# Shaping a helical minibinder for TraW

The binding site on TraW, a conjugal transfer pilus assembly protein from Alphaproteobacteria, mixes aromatic and aliphatic side chains with charged ones. A binder has to cover the nonpolar patches while leaving nearby charges either a partner or access to water. The candidate here is a 66-residue minibinder with three helices. All structures and binding effects described below are computed predictions, and none is measured.

Target sequence: MKRGVLLALLAPFAIGAGTPLSPIRAGVDHGQMGQTWPVIEPDLLAVIKTRLDAAQASGKLDALNRQFADKVKQRVMQPVPVAGIAAATEVRSWEFDPAIVVENDVRDHRGNLIAVAGQRVNPLALSGLSKKLVFINGNDSAELAWAMQRGGEEAAKIIFVDGSPFTQMQTHRRRFYFDQDGRLTTHFGIRHTPAVVERKGDLLLVTEHVIRRKGQPT

Starting binder: SDEEYIKAIEIALEQALKGEPGAEDILFAVVDVAKEEAPDSPEVQKAADEAEEEFNKREGPKEIYQ

A model of the two together, with the target as the first chain:
Amino acid sequence: MKRGVLLALLAPFAIGAGTPLSPIRAGVDHGQMGQTWPVIEPDLLAVIKTRLDAAQASGKLDALNRQFADKVKQRVMQPVPVAGIAAATEVRSWEFDPAIVVENDVRDHRGNLIAVAGQRVNPLALSGLSKKLVFINGNDSAELAWAMQRGGEEAAKIIFVDGSPFTQMQTHRRRFYFDQDGRLTTHFGIRHTPAVVERKGDLLLVTEHVIRRKGQPT
Amino acid sequence: SDEEYIKAIEIALEQALKGEPGAEDILFAVVDVAKEEAPDSPEVQKAADEAEEEFNKREGPKEIYQ
């Protein structure tokens, strides 16, 4: 941890610190024109680990700050499971209208007005959805295997509602995500896994799938 | 102390609102741990709840459309 002189998670991270991912435009933000997660998922895990290790290696934290940083590090590796999600026992499918009401004026990087505060916009018209979203219980090996068959990182974003994405990233060398606080499953109305969200014209199609699991009673 | 937890929450929220890589995961971890460490502090509980609400209001759905 050569440059981890900053306090724990409390300090700005060197990567992306002060980047123009600008909070100036609260609410809908198009991410600096193409701001996305890197395709290289081992690099992201290393970044998170480096930030946590650098904070811990500062060596000047009192005992409380050190214990707090250790607990945060552990929680990042094992997020709190999303409540109220169960394995699907029947196929359900519905269309979802992704249109939102923007809270603030939205401008592109050249300053052109894209949307005014209070305007209803469809984010699919602005940035699209290039990947399927696949929601799974990451502790369920059948759901994990099923999700990985939906496509590679270019075709599917796999989002856990339970389990450790970073542990599975190490094993499968592929990016996994977590639905923190159930915000994504709540947004789409998903109550069962595995579930898939994919583009259907100007709408999204949400499907809860039934899959077979080894040793599952019939 | 309560002040340290609240400052940690505020810093984590600022980083998550900037869209820093991994900052969302860190924010929710900070909020969860702070609430667990200070279960009887109304100030920490309030700061944690407000940070989650602010993030979900401003950044919640848009990450999936990028």

At the start, helix 2 of the binder lies against target Phe68, Lys71, Val72, Arg75 and Val76, with helix 1 also reaching Phe68. Helix 3 runs past target Arg183 and Leu184 toward Pro123 and Leu124. Each design is compared with the parent sequence, meaning the best one so far.

## Helix 3 and the surface around target Arg183

Leucine in place of Glu63, near the end of helix 3, ranks better than the start. The glutamate forms a salt bridge with target Arg183. In a shifted pose, the leucine rests against target Tyr177 and Leu184, and its backbone hydrogen-bonds to Lys157. Covering nonpolar surface appears to be worth more here than the ion pair. This design becomes the parent sequence.

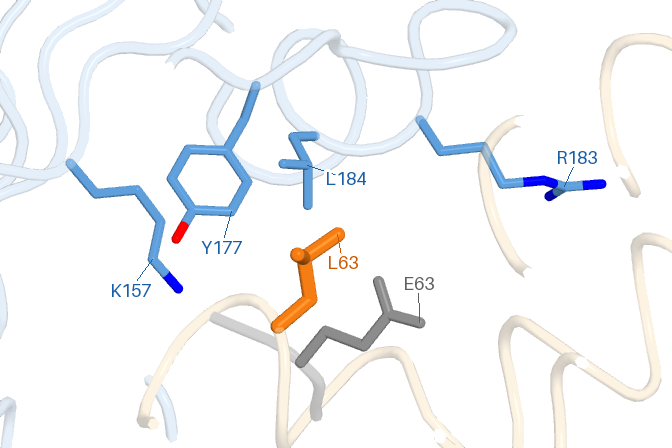
Leucine (new, orange) in place of Glu63 (old, gray), with target Lys157, Tyr177, Arg183 and Leu184 in blue. Dashes in these pictures mark polar contacts in a single prediction; the description keeps to bonds found in a majority of the models.

Lysine in place of Glu52 together with tryptophan in place of Asn56, both in helix 3, is predicted to boost binding. Glu52 sits near the like charge of target Asp181, whereas lysine forms a salt bridge with it. Asn56 contacts target Arg183, and the larger tryptophan covers Leu184 as well. The pose moves, pairing binder Glu53 with target Arg183 and binder Glu24 with target Arg175. Charge matching and added burial could both contribute, but their effects cannot be separated. Both mutations join Leu63 in the parent sequence.

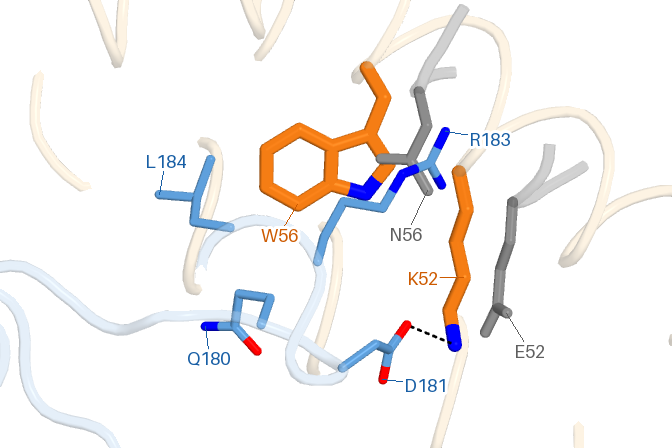
Tryptophan in place of Asn56 and lysine in place of Glu52, with target Gln180, Asp181, Arg183 and Leu184.

## The face toward target Phe166 and Arg175

With glutamate in place of Asp25 and arginine in place of Phe28, both in helix 2, the design is inferior by the score. Asp25 touches target Phe166 and hydrogen-bonds to Gln180; glutamate trades these for a salt bridge with Arg175. Arginine keeps the phenylalanine's contact with target Gln180 and adds Pro79. As the binder shifts, its Glu24 and Lys57 lose their salt bridges. Either mutation could be responsible, and neither is kept.

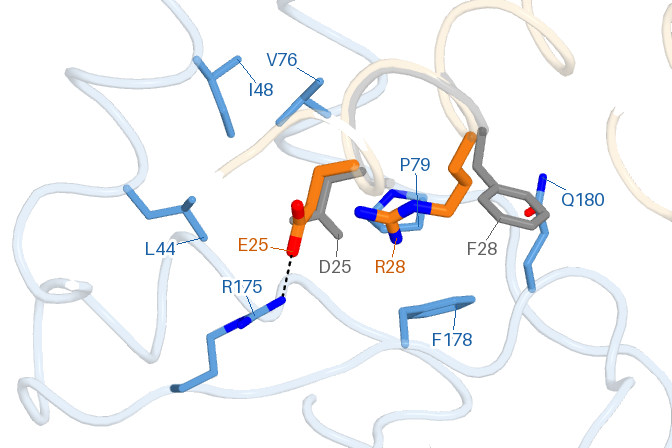
Glutamate in place of Asp25 and arginine in place of Phe28, with the old binder laid onto the new pose near target Pro79, Arg175 and Gln180.

Tryptophan in place of Ile11 in helix 1, with phenylalanine in place of Pro21 in the following loop, ranks about level with the parent sequence. Ile11 has no stable partner, while tryptophan reaches target Ala55 and Lys60. Pro21 only grazes target Leu44 and Arg175; phenylalanine settles against both, plus Phe166, Met169 and Tyr177. Losses in the shifted pose, including the salt bridge from binder Glu24, may offset this packing. The parent sequence stands.

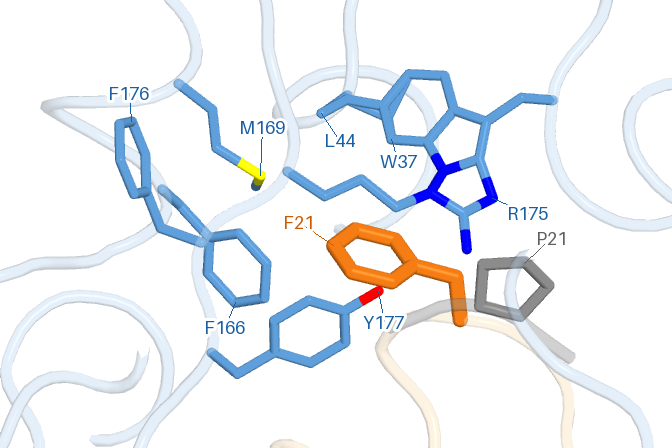
Phenylalanine in place of Pro21, among target Leu44, Phe166, Met169, Arg175 and Tyr177.

## The binder's C-terminal stretch

Arginine in place of Lys57, in helix 3, leaves predicted binding essentially unchanged and is not adopted. The lysine's salt bridge with target Glu103 disappears, and arginine merely brushes target Pro20. That ion pair seems to contribute little.

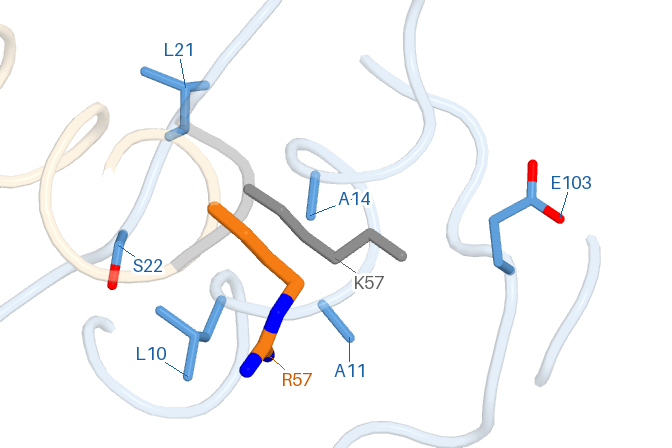
Arginine in place of Lys57, with target Leu10, Leu21, Ser22 and Glu103.

Threonine in place of Tyr65, at the tip of helix 3, is predicted to diminish binding. Tyrosine nestles against target Pro123, Leu124 and Leu129 while its backbone hydrogen-bonds with Ser130. Threonine retains Pro123 and hydrogen-bonds to target Ser127, but gives up the rest. The pose changes too, drawing binder Ile64 off target Leu184. The large ring probably both fills this patch and positions the backbone, and Tyr65 stays.

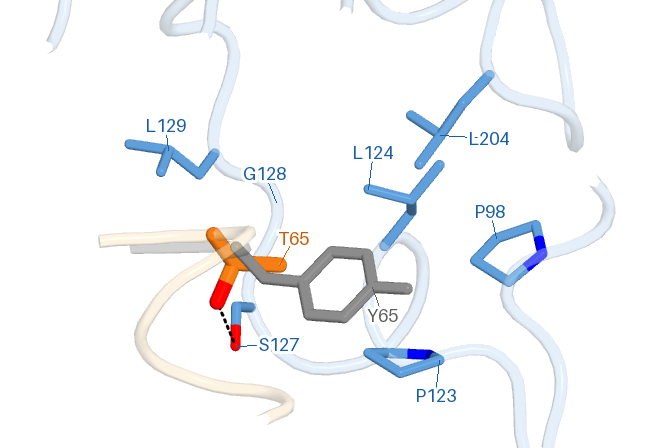
Threonine in place of Tyr65, beside target Pro123, Leu124, Ser127 and Leu129.

## The patches at target Tyr177 and Phe68

A design with histidine in place of Asp25 ranks about the same as the parent sequence. In an altered pose, histidine keeps target Phe166, adds Pro165 and Tyr177, and hydrogen-bonds to the Phe176 backbone instead of Gln180. A negative charge therefore looks unnecessary at this helix 2 position, though the mutation is not carried forward.

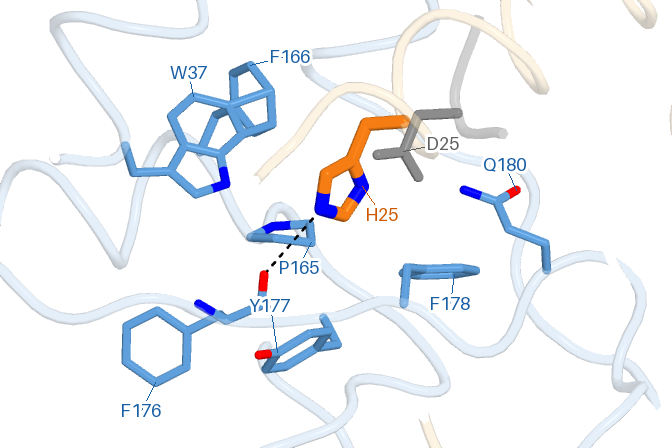
Histidine in place of Asp25, with target Pro165, Phe166, Phe176, Tyr177 and Gln180.

Methionine in place of Glu4, early in helix 1, is neither superior nor inferior by the score. Glutamate skims target Leu61, Leu64 and Asn65, whereas methionine lies firmly against them and Phe68. Binder Ala29 and Lys57 lose contacts, which may cancel the gain. Glu4 remains.

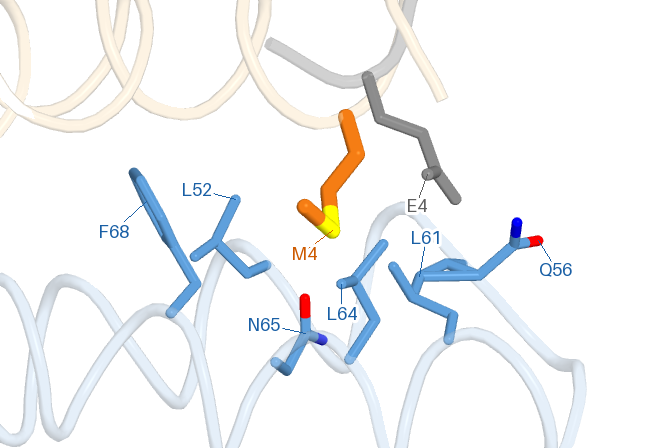
Methionine in place of Glu4, near target Leu61, Leu64, Asn65 and Phe68.

Combining alanine in place of Glu4 with glutamate in place of Asp25 makes no clear difference to the ranking. Alanine stays at the fringe of target Leu61 and Leu64. In this shifted pose, Glu25 holds target Phe166 but lacks the hydrogen bond to Gln180. Neither mutation is kept. Tolerance of Glu25 here casts suspicion on Arg28 in the earlier pair, although no design tests that arginine alone.

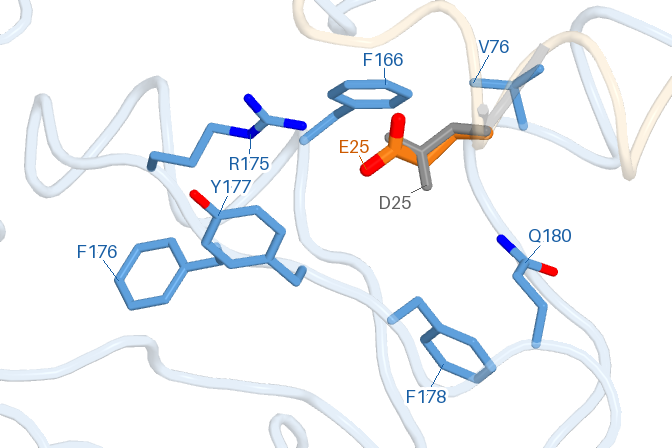
Glutamate in place of Asp25, with target Phe166, Arg175, Tyr177 and Gln180.

Glutamine in place of Ala12, alongside phenylalanine in place of Leu63, is predicted to bind much like the parent sequence. Position 12, in helix 1, has no lasting target contact in either form. Phenylalanine preserves the backbone hydrogen bond to target Lys157 and the contact with Tyr177, and in a shifted pose also leans on Lys157, Ile159 and Leu184. Leucine apparently supplies enough nonpolar bulk already, and the parent sequence is retained.

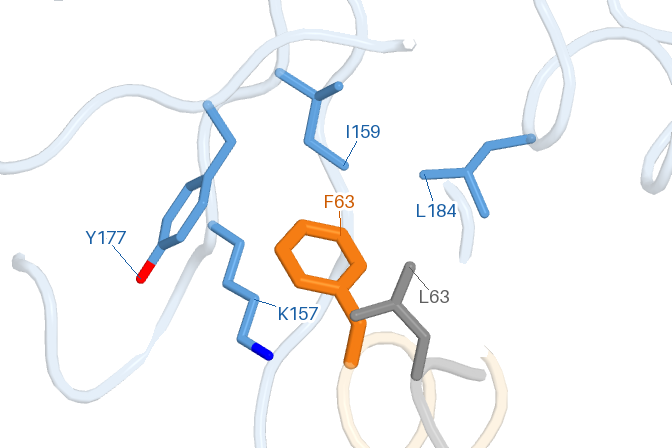
Phenylalanine in place of Leu63, with target Lys157, Ile159, Tyr177 and Leu184.

## Helix 1 and its adjoining loop

Glutamate in place of Ile11 ranks on a par with the parent sequence. Unlike the unengaged isoleucine, it forms a salt bridge with target Lys60. The binder also moves, separating its Glu24 from target Arg175 and its Trp56 from target Leu184. The trade looks even and is not taken up.

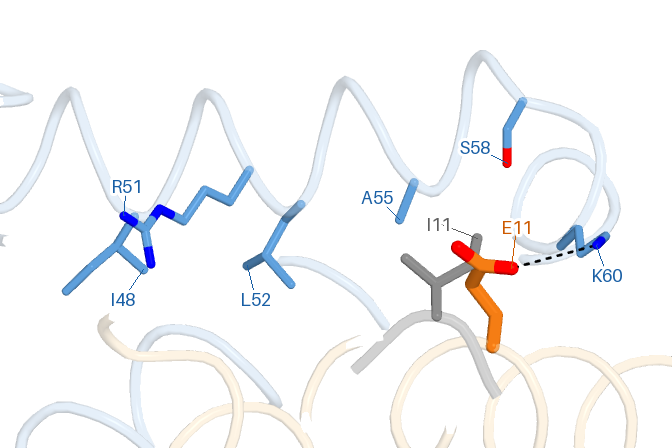
Glutamate in place of Ile11, near target Leu52, Ala55 and Lys60.

Predicted binding holds steady with glutamine in place of Glu14. Neither side chain consistently touches TraW, which fits the indifference to charge at this helix 1 position. The parent sequence keeps Glu14.

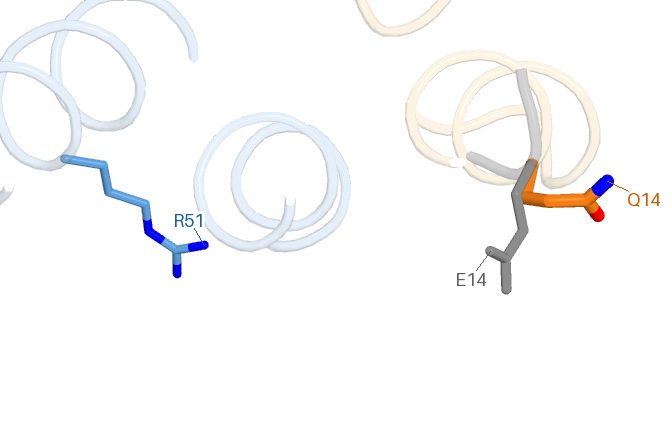
Glutamine in place of Glu14, with target Arg51.

Isoleucine in place of Pro21 is comparable by the score and is set aside. It replaces the proline's glancing contacts with packing against target Ile40 and Arg175, while binder Lys57 loses its salt bridge. As in the design with phenylalanine here, more contact from this loop brings no evident advantage.

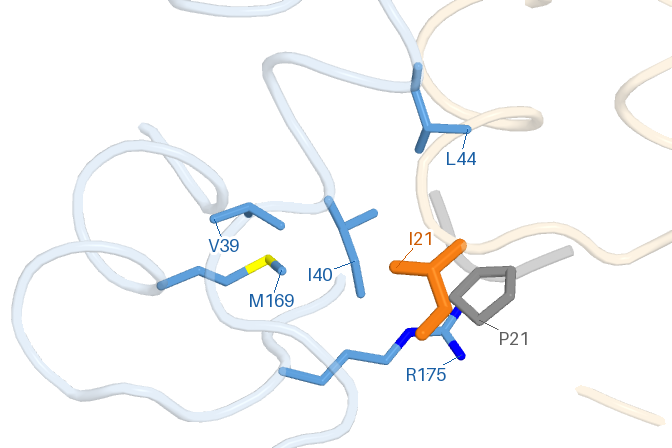
Isoleucine in place of Pro21, with target Ile40, Leu44, Met169 and Arg175.

## Helix 2 at target Lys71

Glutamine in place of Glu37, late in helix 2, leaves the ranking about where it is. The amide still lies along target Lys71 but cannot form the salt bridge, suggesting that the charge matters little. The mutation is not retained.

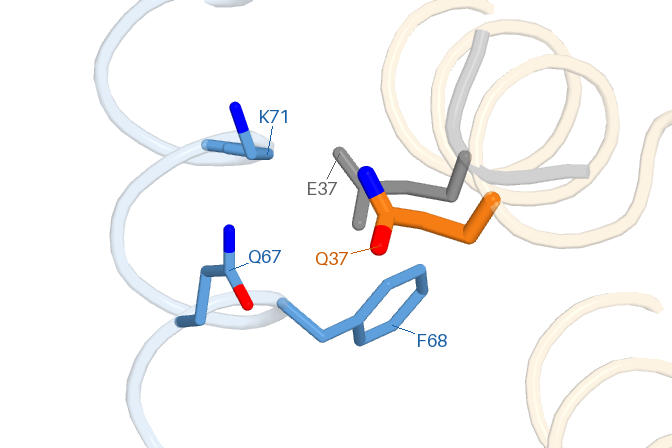
Glutamine in place of Glu37, beside target Gln67, Phe68 and Lys71.

Serine in place of Glu37 also ranks level, so the parent sequence is unchanged. The pose shifts, and the short side chain loses steady contact with target Lys71 altogether. Even the packing seems dispensable, perhaps because water serves this lysine about as well.

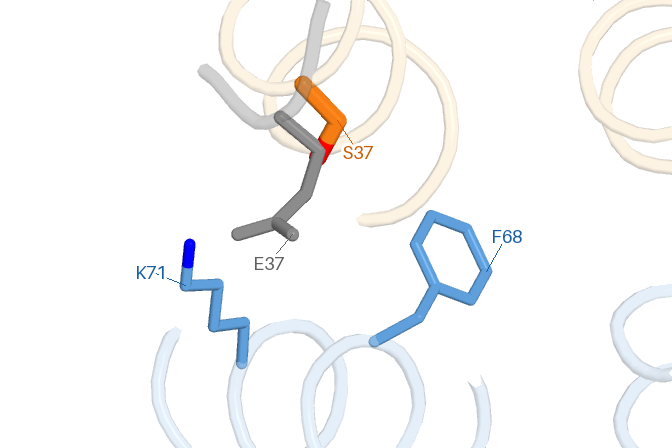
Serine in place of Glu37, with target Phe68 and Lys71.

## The flanks of the interface

Leucine in place of Ala8 in helix 1, paired with arginine in place of Lys57, has no appreciable effect on predicted binding. Alanine touches target Phe68, and leucine extends to Leu52, Leu61 and Leu64 in a shifted pose. Arginine again forfeits the bridge to target Glu103. Since Arg57 alone is neutral, the leucine probably adds little, which its contacts do not explain. Neither mutation goes forward.

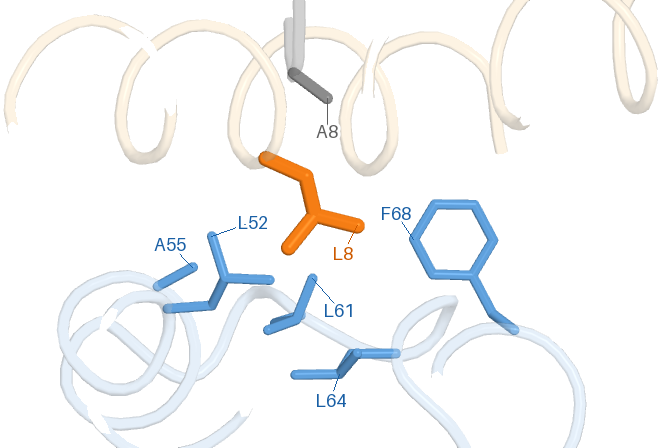
Leucine in place of Ala8, among target Leu52, Leu61, Leu64 and Phe68.

Arginine in place of Glu20 in the loop, with proline in place of Glu53 in helix 3, is roughly equal by the score. Arginine reaches target Leu44, where glutamate has no regular contact. Proline removes the salt bridge with target Arg183 and would ordinarily strain a helix, yet no net penalty appears. Compensation between the mutations cannot be excluded, and the parent sequence stands.

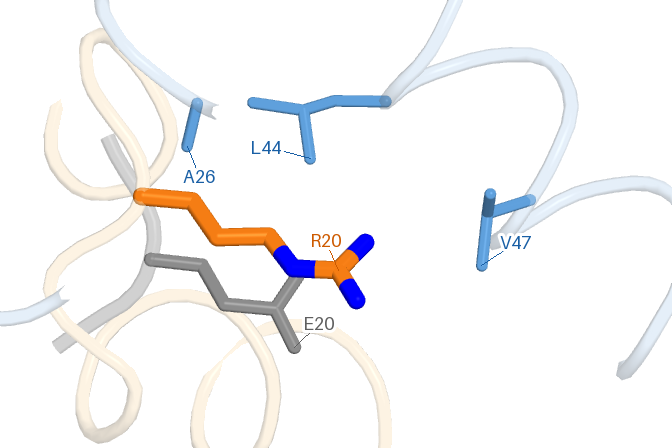
Arginine in place of Glu20, with target Ala26, Leu44 and Val47.

## The interface as a whole

The best design carries leucine in place of Glu63, lysine in place of Glu52 and tryptophan in place of Asn56. It ranks far better than the start, and its interface is predicted with confidence.

Best sequence: SDEEYIKAIEIALEQALKGEPGAEDILFAVVDVAKEEAPDSPEVQKAADEAKEEFWKREGPKLIYQ

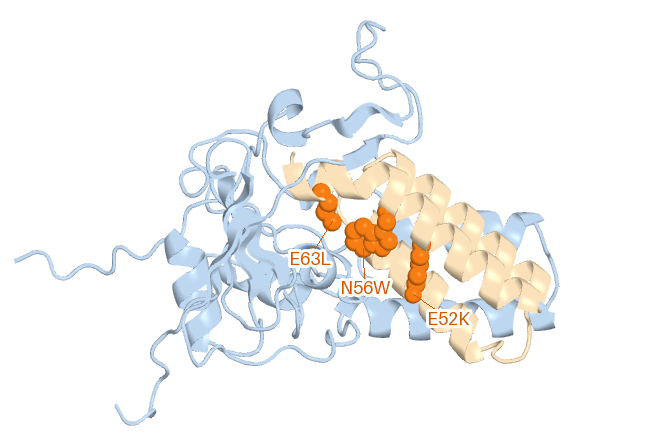
The whole complex, with TraW pale blue, the binder pale orange and side chains that differ from the start as orange spheres.

The predictions favor a binder anchored through helix 3. Position 63 suits a nonpolar side chain, leucine or phenylalanine, against target Tyr177. A positive charge at 52, facing target Asp181, is favored in combination with a broad aromatic at 56 over target Arg183 and Leu184. Binder Ile64 covers target Leu184 and Phe188, and tyrosine at 65 fills the patch at target Pro123, Leu124 and Leu129.

On helix 2, the small nonpolar Ala29, Val30, Val33 and Ala34 fit along the target helix from Phe68 to Val76, although no mutation tests them. Extra bulk on helix 1 or its loop earns no predicted benefit, and the salt bridges from binder positions 37 and 57 appear optional. The predictions argue against glutamate at 63, the pairing of Glu52 with Asn56, the pairing of Glu25 with Arg28, and shrinking Tyr65 to threonine.